The target was the WY domain-containing RxLR effector PexRD54 of Phytophthora parasitica, with the sequence: MVGSSSQNVAKRVEGELFKKWHLSKSNTSKDIFQNLRLYAASETLLYNPSFKTWMRYATEYGKPNPHSQTSMIGALLWYYGENLLLQMIKTAKNNTSTEKVAADLQSVLHILFTN

The starting binder was an antibody Fv with these heavy-chain and light-chain variable domains: VH: EVQLQQSGPELVKPGASVKMSCKASGYTKRLLDTHWVKQKPGQGLEWIGYIWTVDREIKYNEKFKGKATLTSDKSSSTAYMELSSLTSEDSAVYYCARNRPLEYWGQGTLVTVSA VL: DIVMTQSPATLSVTPGDRVSLSCRASQSVKLELHWYRQKSHESPRLLIKYGPQLVSGIPSRFSGSGSGSDFTLSINSVEPEDVGVYYCQNIYSEPFTFGSGTKLEIK

This is the structural model for those sequences.
Amino acid sequence: MVGSSSQNVAKRVEGELFKKWHLSKSNTSKDIFQNLRLYAASETLLYNPSFKTWMRYATEYGKPNPHSQTSMIGALLWYYGENLLLQMIKTAKNNTSTEKVAADLQSVLHILFTN
Amino acid sequence: EVQLQQSGPELVKPGASVKMSCKASGYTKRLLDTHWVKQKPGQGLEWIGYIWTVDREIKYNEKFKGKATLTSDKSSSTAYMELSSLTSEDSAVYYCARNRPLEYWGQGTLVTVSA
Amino acid sequence: DIVMTQSPATLSVTPGDRVSLSCRASQSVKLELHWYRQKSHESPRLLIKYGPQLVSGIPSRFSGSGSGSDFTLSINSVEPEDVGVYYCQNIYSEPFTFGSGTKLEIK
């Protein structure tokens, strides 16, 4: 009960944050990434709680768009590039706190570059 | 190791156009984001624009709109820049650079506009 | 356009000196500022990215500091190969303008 109630509050708070971000003038995945200063995280990006939150936003609101940099992968490639991103994914797969986010990114990256 | 090879120097007449190339060699990446930078003799660096081939996005410094045209060929890993309506003010070395940040630079293409 | 102002224009030093190069932006660029060195007759080389982040392969005598509109590149102990022109670049918003450069010379 208490654990379930805490999860529901967290979900509601995050939902309100995403609505606020989505309604803002600068609401693309790239814009939110920039506003959160995630470009400054460098090699710690995949460990960053704000990055994990940003990924969920980007997944829900920043669906891939072949004609803009509004997608999650487009934003990541813009600031980090393929080489550094792949290295960070490889490293993060060796850590239980980041292995899921690394696997998710690798899957999305694979789909993008094989299509 | 990624290397950027630019086309050779150009000697051209006022009013003509020139198209230069920037080809990645060695271990080539699928991403072809390419920035172009102008440097007049003895002067500083001017950012011209970029082409982002994943999203087919092109951005120009307003100063160079109508002067520079950026294109790319993904199959050959080559980016191109065309300069039109050349004047003596266009005499410069033109660099291509790739990745974010601009980690890989070509050797430069010297353009000399002479009557 | 964001104007990037570098000072001094020229700096003449002796090997072993500690030096600091200034870059000021006409408005905040947060941490989105890069530093390059260009040696004579060569392409620019990236030294420092996103404020203080030293690029892999660049000697640890180089460091970057600052945020917002006021940034500094420091060289702890200058070596002869450090001669060149140093540029800062705004990457916060287009156009991604460069500063006018600081020329570093060995006396």

The site was largely helical. In the starting complex, heavy-chain Y50, W52 and R100 and light-chain F96 gathered around target W78, while heavy-chain L31 and W52 lay against target L77. The heavy chain also reached target Q69, E82 and F113, and the light chain met target Q34, R37, Y39, A40, S42 and Y79. Residues are numbered sequentially along each chain, not by an antibody convention. All structures and binding effects described here were computed, and none was measured. Each mutant was built on the best design up to that point, called the working design, and compared with it.

The first mutant combined heavy-chain K29Y, R30V and W52N. K29 had only grazed target E82, whereas R30 had formed a salt bridge with it, rested on target F113 and hydrogen-bonded to the F113 backbone. W52 had covered target Q69, L77 and W78. With these mutations, the binder was predicted to hold the target far less firmly, and the starting design was retained. No reliable pose emerged. Removing a large aromatic ring from a hydrophobic patch was a plausible cause, although the three mutations could not be separated.

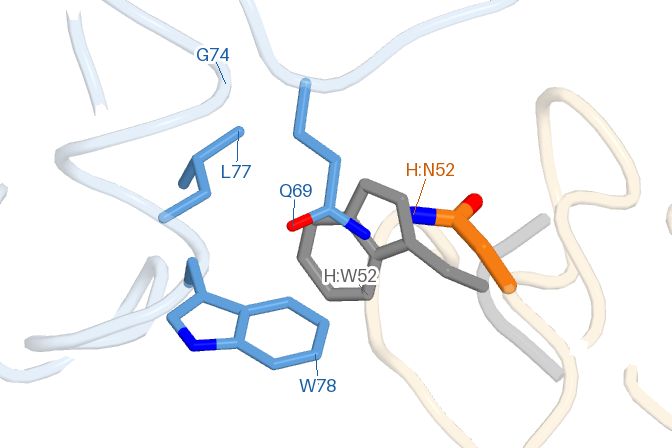
Heavy-chain W52N is laid onto the earlier pose beside target Q69, G74, L77 and W78, with the old side chain gray, the new one orange and target residues blue. Each close-up shows one of several predicted models, with close polar atoms joined by dashes; the description keeps to bonds found in a majority of the models.

The next mutant joined heavy-chain D55S to light-chain L31P and F96I. D55 had skimmed target H67, S68 and Q69, L31 had skimmed target R37, Y39 and A40, and F96 had pressed against target W78. With these installed, the model indicated a greatly inferior binder, which was discarded. It could not be placed on the target with confidence. Proline may have distorted the first light-chain loop, or isoleucine may have been a poor substitute for the ring beside target W78.

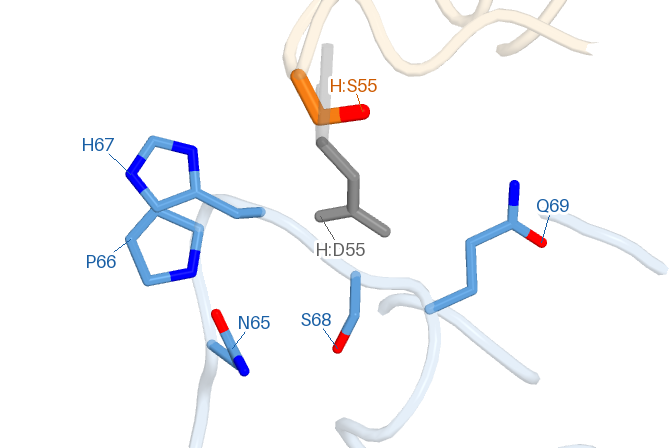
Heavy-chain D55S is laid onto the earlier pose near target H67, S68 and Q69.

Heavy-chain K29E then reversed the charge of the lysine that had grazed target E82. When it was introduced, predicted binding improved, and this mutant became the working design. The glutamate lay against target E82 and hydrogen-bonded to target N83. Charge alone would have argued against bringing two glutamates together, so the closer fit and the hydrogen bond probably outweighed any repulsion.

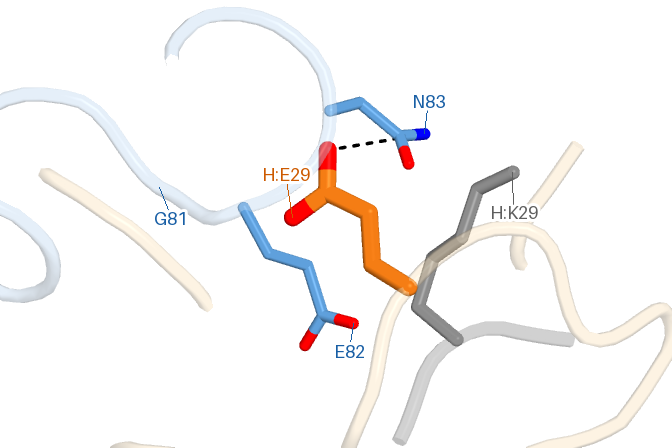
Heavy-chain K29E is shown with target G81, E82 and N83.

Heavy-chain R30Y was tested with light-chain K30I and F96P. R30 had contacted target F113 and bonded to its backbone, K30 had leaned on target R37, and F96 had met target W78. This mutant was computed to be a much weaker binder than the working design and was dropped. Without a dependable pose, the cause remained uncertain. Light-chain F96 had again been replaced in a large setback, however, suggesting that its ring mattered.

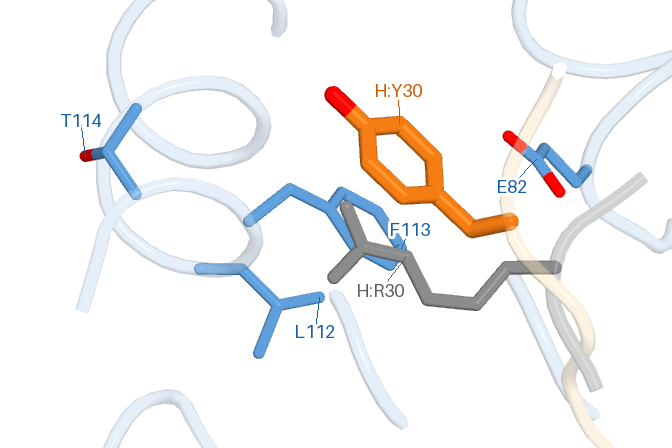
Heavy-chain R30Y is shown with target E82, L112, F113 and T114.

Heavy-chain V54F was paired with light-chain K30G. The valine, in the second heavy-chain loop, had touched target H67, and the lysine had rested against target R37. Under these mutations the modelled interface became stronger, and both were carried forward. F54 kept the contact with target H67 and extended to I73, G74, L77 and L112, while G30 only brushed target R37 and Y39. Heavy-chain E29 and R100 gained hydrogen bonds to the backbones of target E82 and W78, respectively, although R100 left target Y79. The phenyl ring probably filled hydrophobic space beyond the reach of valine, but removing a positive charge beside target R37 may also have helped.

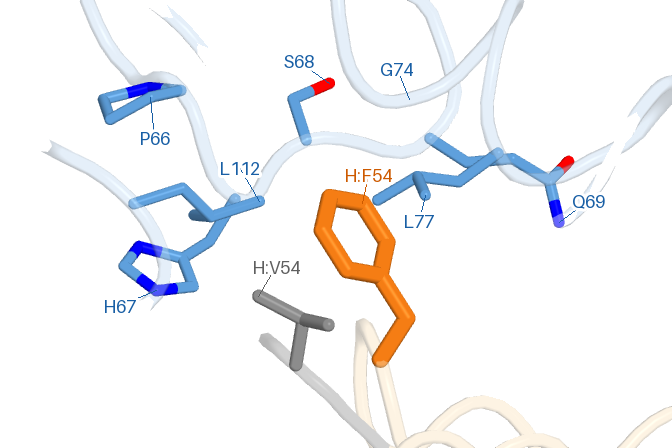
Heavy-chain V54F is shown with target H67, G74, L77 and L112.

Heavy-chain D33I replaced a first-loop aspartate that had made no lasting contact with the target. For this mutant, the interface was predicted to bind about as well as before, so D33 stayed. The isoleucine reached target W78, but further nonpolar contact with an already well-surrounded ring apparently added little.

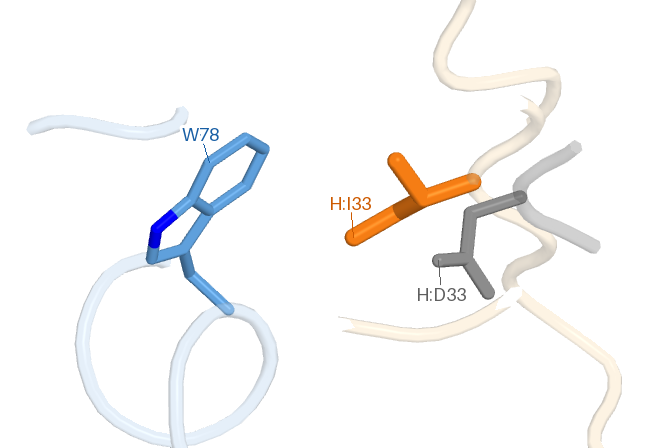
Heavy-chain D33I is shown with target W78.

Heavy-chain D55N came with light-chain G30D and Y92S. D55 had been at the fringe of target H67 and Q69, and G30 at the fringe of target R37 and Y39. Y92 had lain against target Q34 and bonded to it through its own backbone. With these mutations, the binder was expected to hold the target about as firmly, and none was kept. D30 formed a salt bridge with target R37 and a hydrogen bond to Y39, N55 remained peripheral, and S92 retained only the backbone bond. Light-chain E32 also lost contact with target Y79. The polar gains may have been offset by the lost packing.

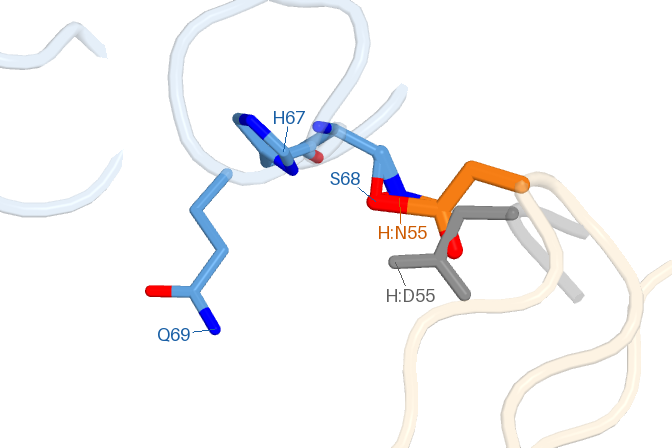
Heavy-chain D55N is shown with target H67, S68 and Q69.

Heavy-chain Y50V changed a second-loop tyrosine that had hydrogen-bonded to target Q69 and flanked W78. With valine installed, the binder was predicted to be inferior, and the tyrosine was retained. Valine still touched target W78 but had no hydroxyl to offer Q69, and heavy-chain R100 lost its bond to the W78 backbone. Hydrophobic contact alone therefore seemed insufficient at this position.

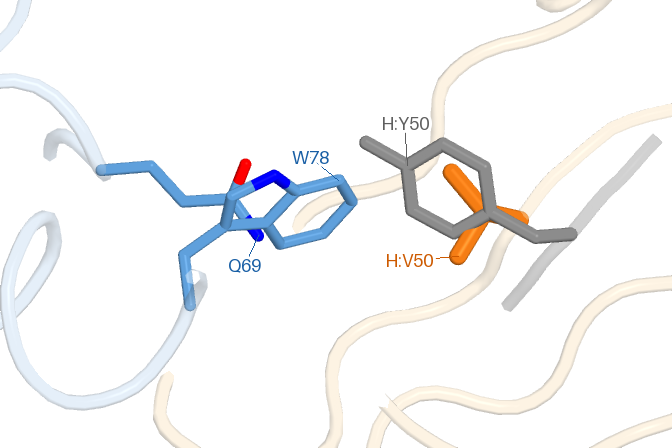
Heavy-chain Y50V is shown with target Q69 and W78.

Heavy-chain R30T and L31F were combined with light-chain G51A. R30 had formed a salt bridge with target E82 and touched F113, L31 had contacted target L77 and F113, and G51 had had no steady partner. When these mutations entered the working design, computed binding improved, and all three were kept. T30 hydrogen-bonded to target E82 through both backbone and side chain, F31 rested on target L77, and neither retained the F113 contact. Heavy-chain E29 gained a bond to target N83, and heavy-chain D55 settled against target Q69. The short polar threonine may have seated the loop more snugly, although no single mutation could be credited.

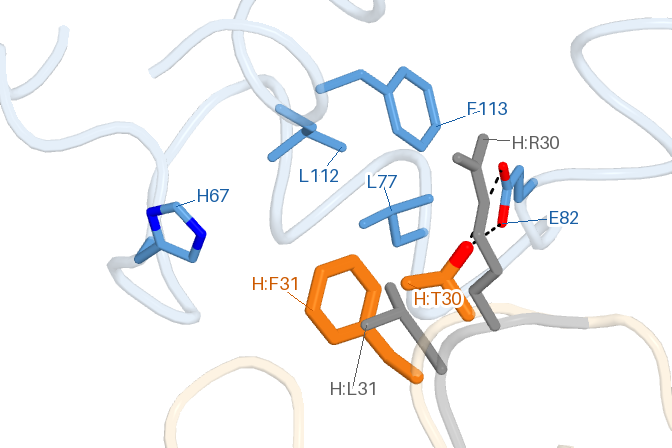
Heavy-chain L31F and R30T are shown with target L77, E82, L112 and F113.

Heavy-chain R100H altered the third-loop arginine, which had lain against target W78 and bonded to the backbones of L77 and W78. The mutant was essentially no different from the working design in predicted binding and was not adopted. Histidine hydrogen-bonded to target W78 and contacted both W78 and Y79, while heavy-chain F31 reached target L112. A ring able both to pack and to hydrogen-bond apparently stood in for arginine.

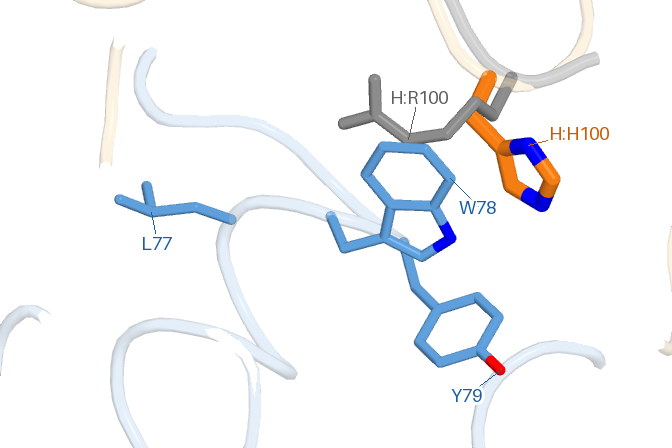
Heavy-chain R100H is shown with target L77, W78 and Y79.

Heavy-chain R100K changed the same arginine, this time with light-chain L31I. The leucine had contacted target R37 and Y39, and its backbone had bonded to Y39. Under this pair the modelled interface became weaker, and both were set aside. Each new residue preserved the packing of its predecessor but lost the hydrogen bonding, and either loss could have explained the result. Lysine kept the charge of arginine, but lacked its broad, flat array of hydrogen-bond donors.

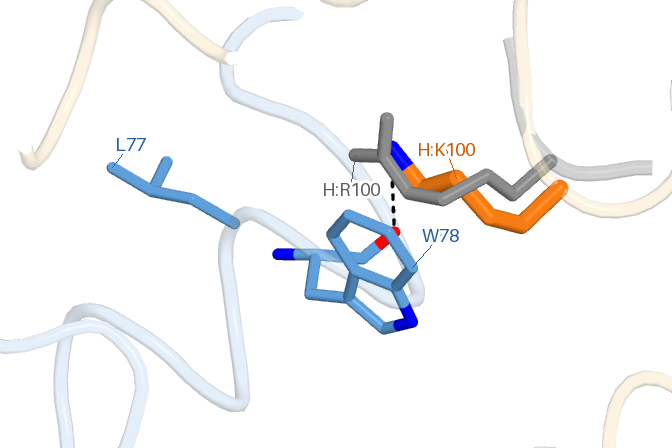
Heavy-chain R100K is shown with target L77 and W78.

Heavy-chain D33I and W52F were tested with light-chain I91G. Of the original residues, only W52 had consistently touched the target, at Q69, G74, L77 and W78. For this mutant, the interface was computed to bind much as before, and the working design stood. F52 kept those contacts except G74, and I33 met target W78. Elsewhere, heavy-chain F31 gained a backbone bond to target E82, while heavy-chain E29 lost a bond to target N83. The smaller aromatic ring seemed to do most of the work of tryptophan.

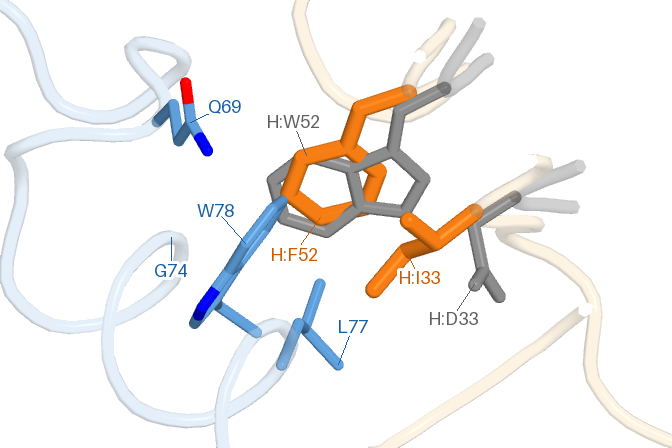
Heavy-chain W52F and D33I are shown with target Q69, G74, L77 and W78.

Heavy-chain D33I, W52F and R100H were then brought together, replacing the noncontacting aspartate and two residues that had engaged target L77 and W78. With all three, the binder was predicted to hold the target about as firmly, and they were not carried forward. I33 touched target W78, F52 covered L77 and W78, and H100 bonded to the W78 backbone while lying along target Y79, Y80 and G81. Heavy-chain E29 again lost a bond to target N83. The contacts appeared to have been redistributed without net benefit.

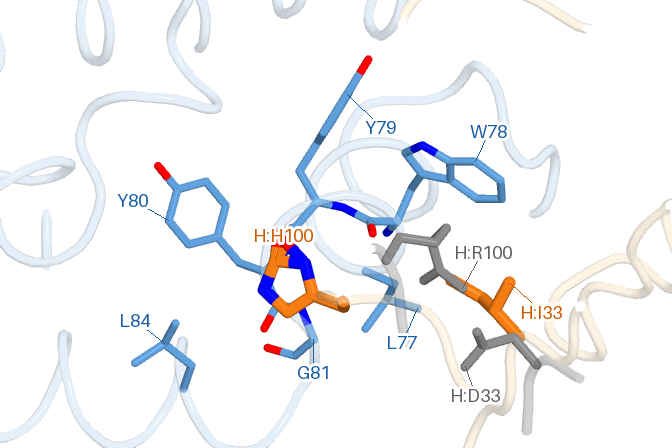
Heavy-chain R100H and D33I are shown with target L77, W78, Y79, Y80 and G81.

Heavy-chain L102M changed a third-loop leucine with no persistent target contact. With methionine installed, the model indicated a roughly equivalent binder, and leucine stayed. Methionine likewise remained off the target, which probably explained the indifference, although heavy-chain D55 gained a bond to the backbone of target Q69.

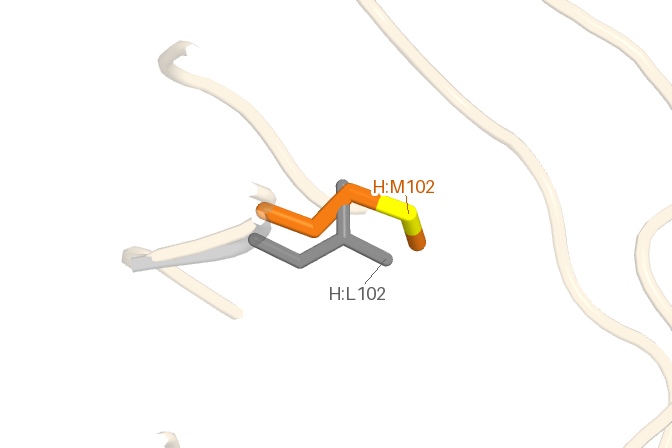
Heavy-chain L102M is shown with no target residue near enough to be drawn.

Heavy-chain R100Y accompanied light-chain L31G and E32D. R100 had bonded to the backbones of target L77 and W78, L31 had engaged target R37 and Y39, and E32 had contacted target Q34 and Y39, bonding to Q34. When these were introduced, predicted binding was greatly weakened, and the mutant was rejected. Y100 touched target Y79 but gave up W78 and the backbone bonds, and G31 scarcely reached the target. D32 bonded to target Q34 and Y39, yet neither it nor light-chain Y92 still packed against Q34. Losses on both chains probably contributed.

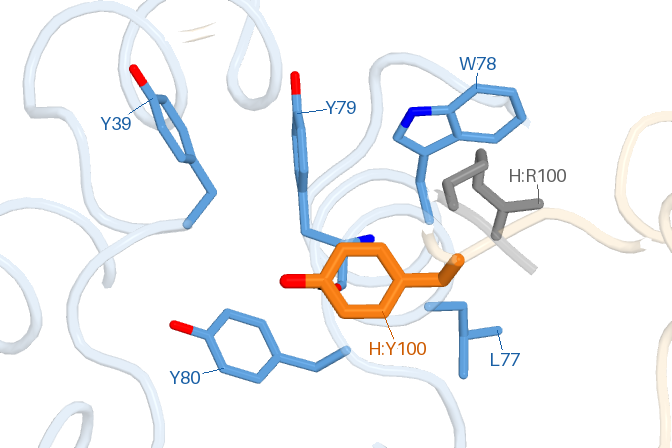
Heavy-chain R100Y is shown with target Y39, L77, W78 and Y79.

Heavy-chain W52S, F54L and D55N all lay in the second loop. W52 had spanned target Q69, G74, L77 and W78, F54 had met target H67, I73, G74, L77 and L112, and D55 had touched target Q69. This mutant was computed to be a far weaker binder and was discarded. S52 made no steady contact, L54 retained only target H67 and L77, and heavy-chain E29 lost its bonds to target N83. New hydrogen bonds from L54 and N55 to target H67 apparently could not replace the missing aromatic surface.

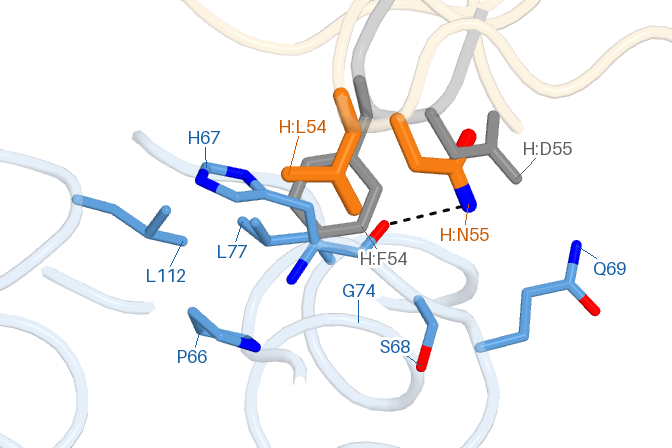
Heavy-chain F54L and D55N are shown with target H67, Q69, G74, L77 and L112.

Heavy-chain D33I was tried alone again, now alongside the retained heavy-chain T30 and F31, where the aspartate had still lacked a steady target contact. Under this mutation the predicted interface became neither appreciably stronger nor weaker, and D33 remained. I33 again met target W78, and heavy-chain F31 and R100 reached target L112 and Y79, respectively. Heavy-chain E29 lost bonds to target E82 and N83, which may have cancelled those gains.

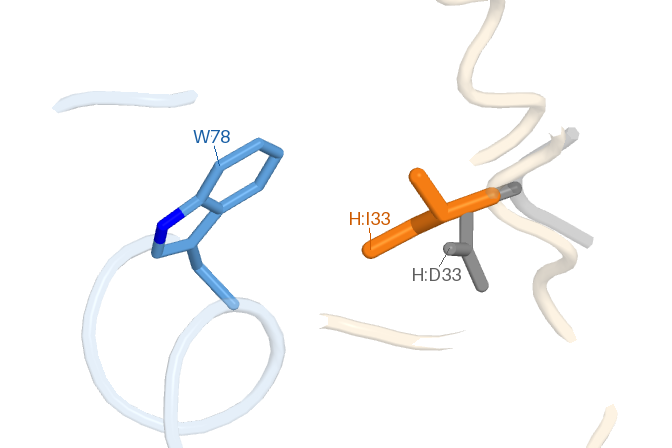
Heavy-chain D33I is shown beside target W78.

The best design overall thus carried heavy-chain K29E, R30T, L31F and V54F with light-chain K30G and G51A. It was predicted to bind far better than the starting design, and its interface was modelled with confidence.

Its sequence was: VH: EVQLQQSGPELVKPGASVKMSCKASGYTETFLDTHWVKQKPGQGLEWIGYIWTFDREIKYNEKFKGKATLTSDKSSSTAYMELSSLTSEDSAVYYCARNRPLEYWGQGTLVTVSA VL: DIVMTQSPATLSVTPGDRVSLSCRASQSVGLELHWYRQKSHESPRLLIKYAPQLVSGIPSRFSGSGSGSDFTLSINSVEPEDVGVYYCQNIYSEPFTFGSGTKLEIK

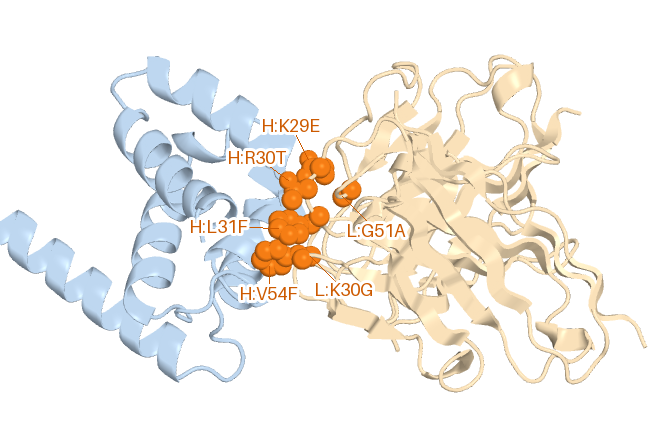
The whole final complex is shown with the target pale blue, the binder pale orange and the side chains that differ from the start as orange spheres.

Taken together, the predictions favored aromatic side chains around target L77 and W78. Heavy-chain position 50 was best served by tyrosine, which supplied both a ring and a bond to target Q69. Heavy-chain position 52 accepted tryptophan or phenylalanine, whereas mutants with small polar residues there fared very poorly. Heavy-chain F54 extended the cover toward target I73 and L112, and light-chain F96 flanked target W78. Heavy-chain position 100 suited arginine or histidine, each of which combined packing with hydrogen bonding to target W78.

At the edges, the predictions favored hydrogen-bonding residues, heavy-chain E29 and T30, against target E82 and N83, and the retention of light-chain L31 and E32 against target Q34, R37 and Y39. Extra hydrophobic contact from heavy-chain position 33 brought no evident gain. The changes to avoid were those that stripped the central aromatic rings, sacrificed the hydrogen bonds of heavy-chain positions 50 and 100, or put proline or glycine at light-chain position 31, with the caution that most of these were tested only in combination.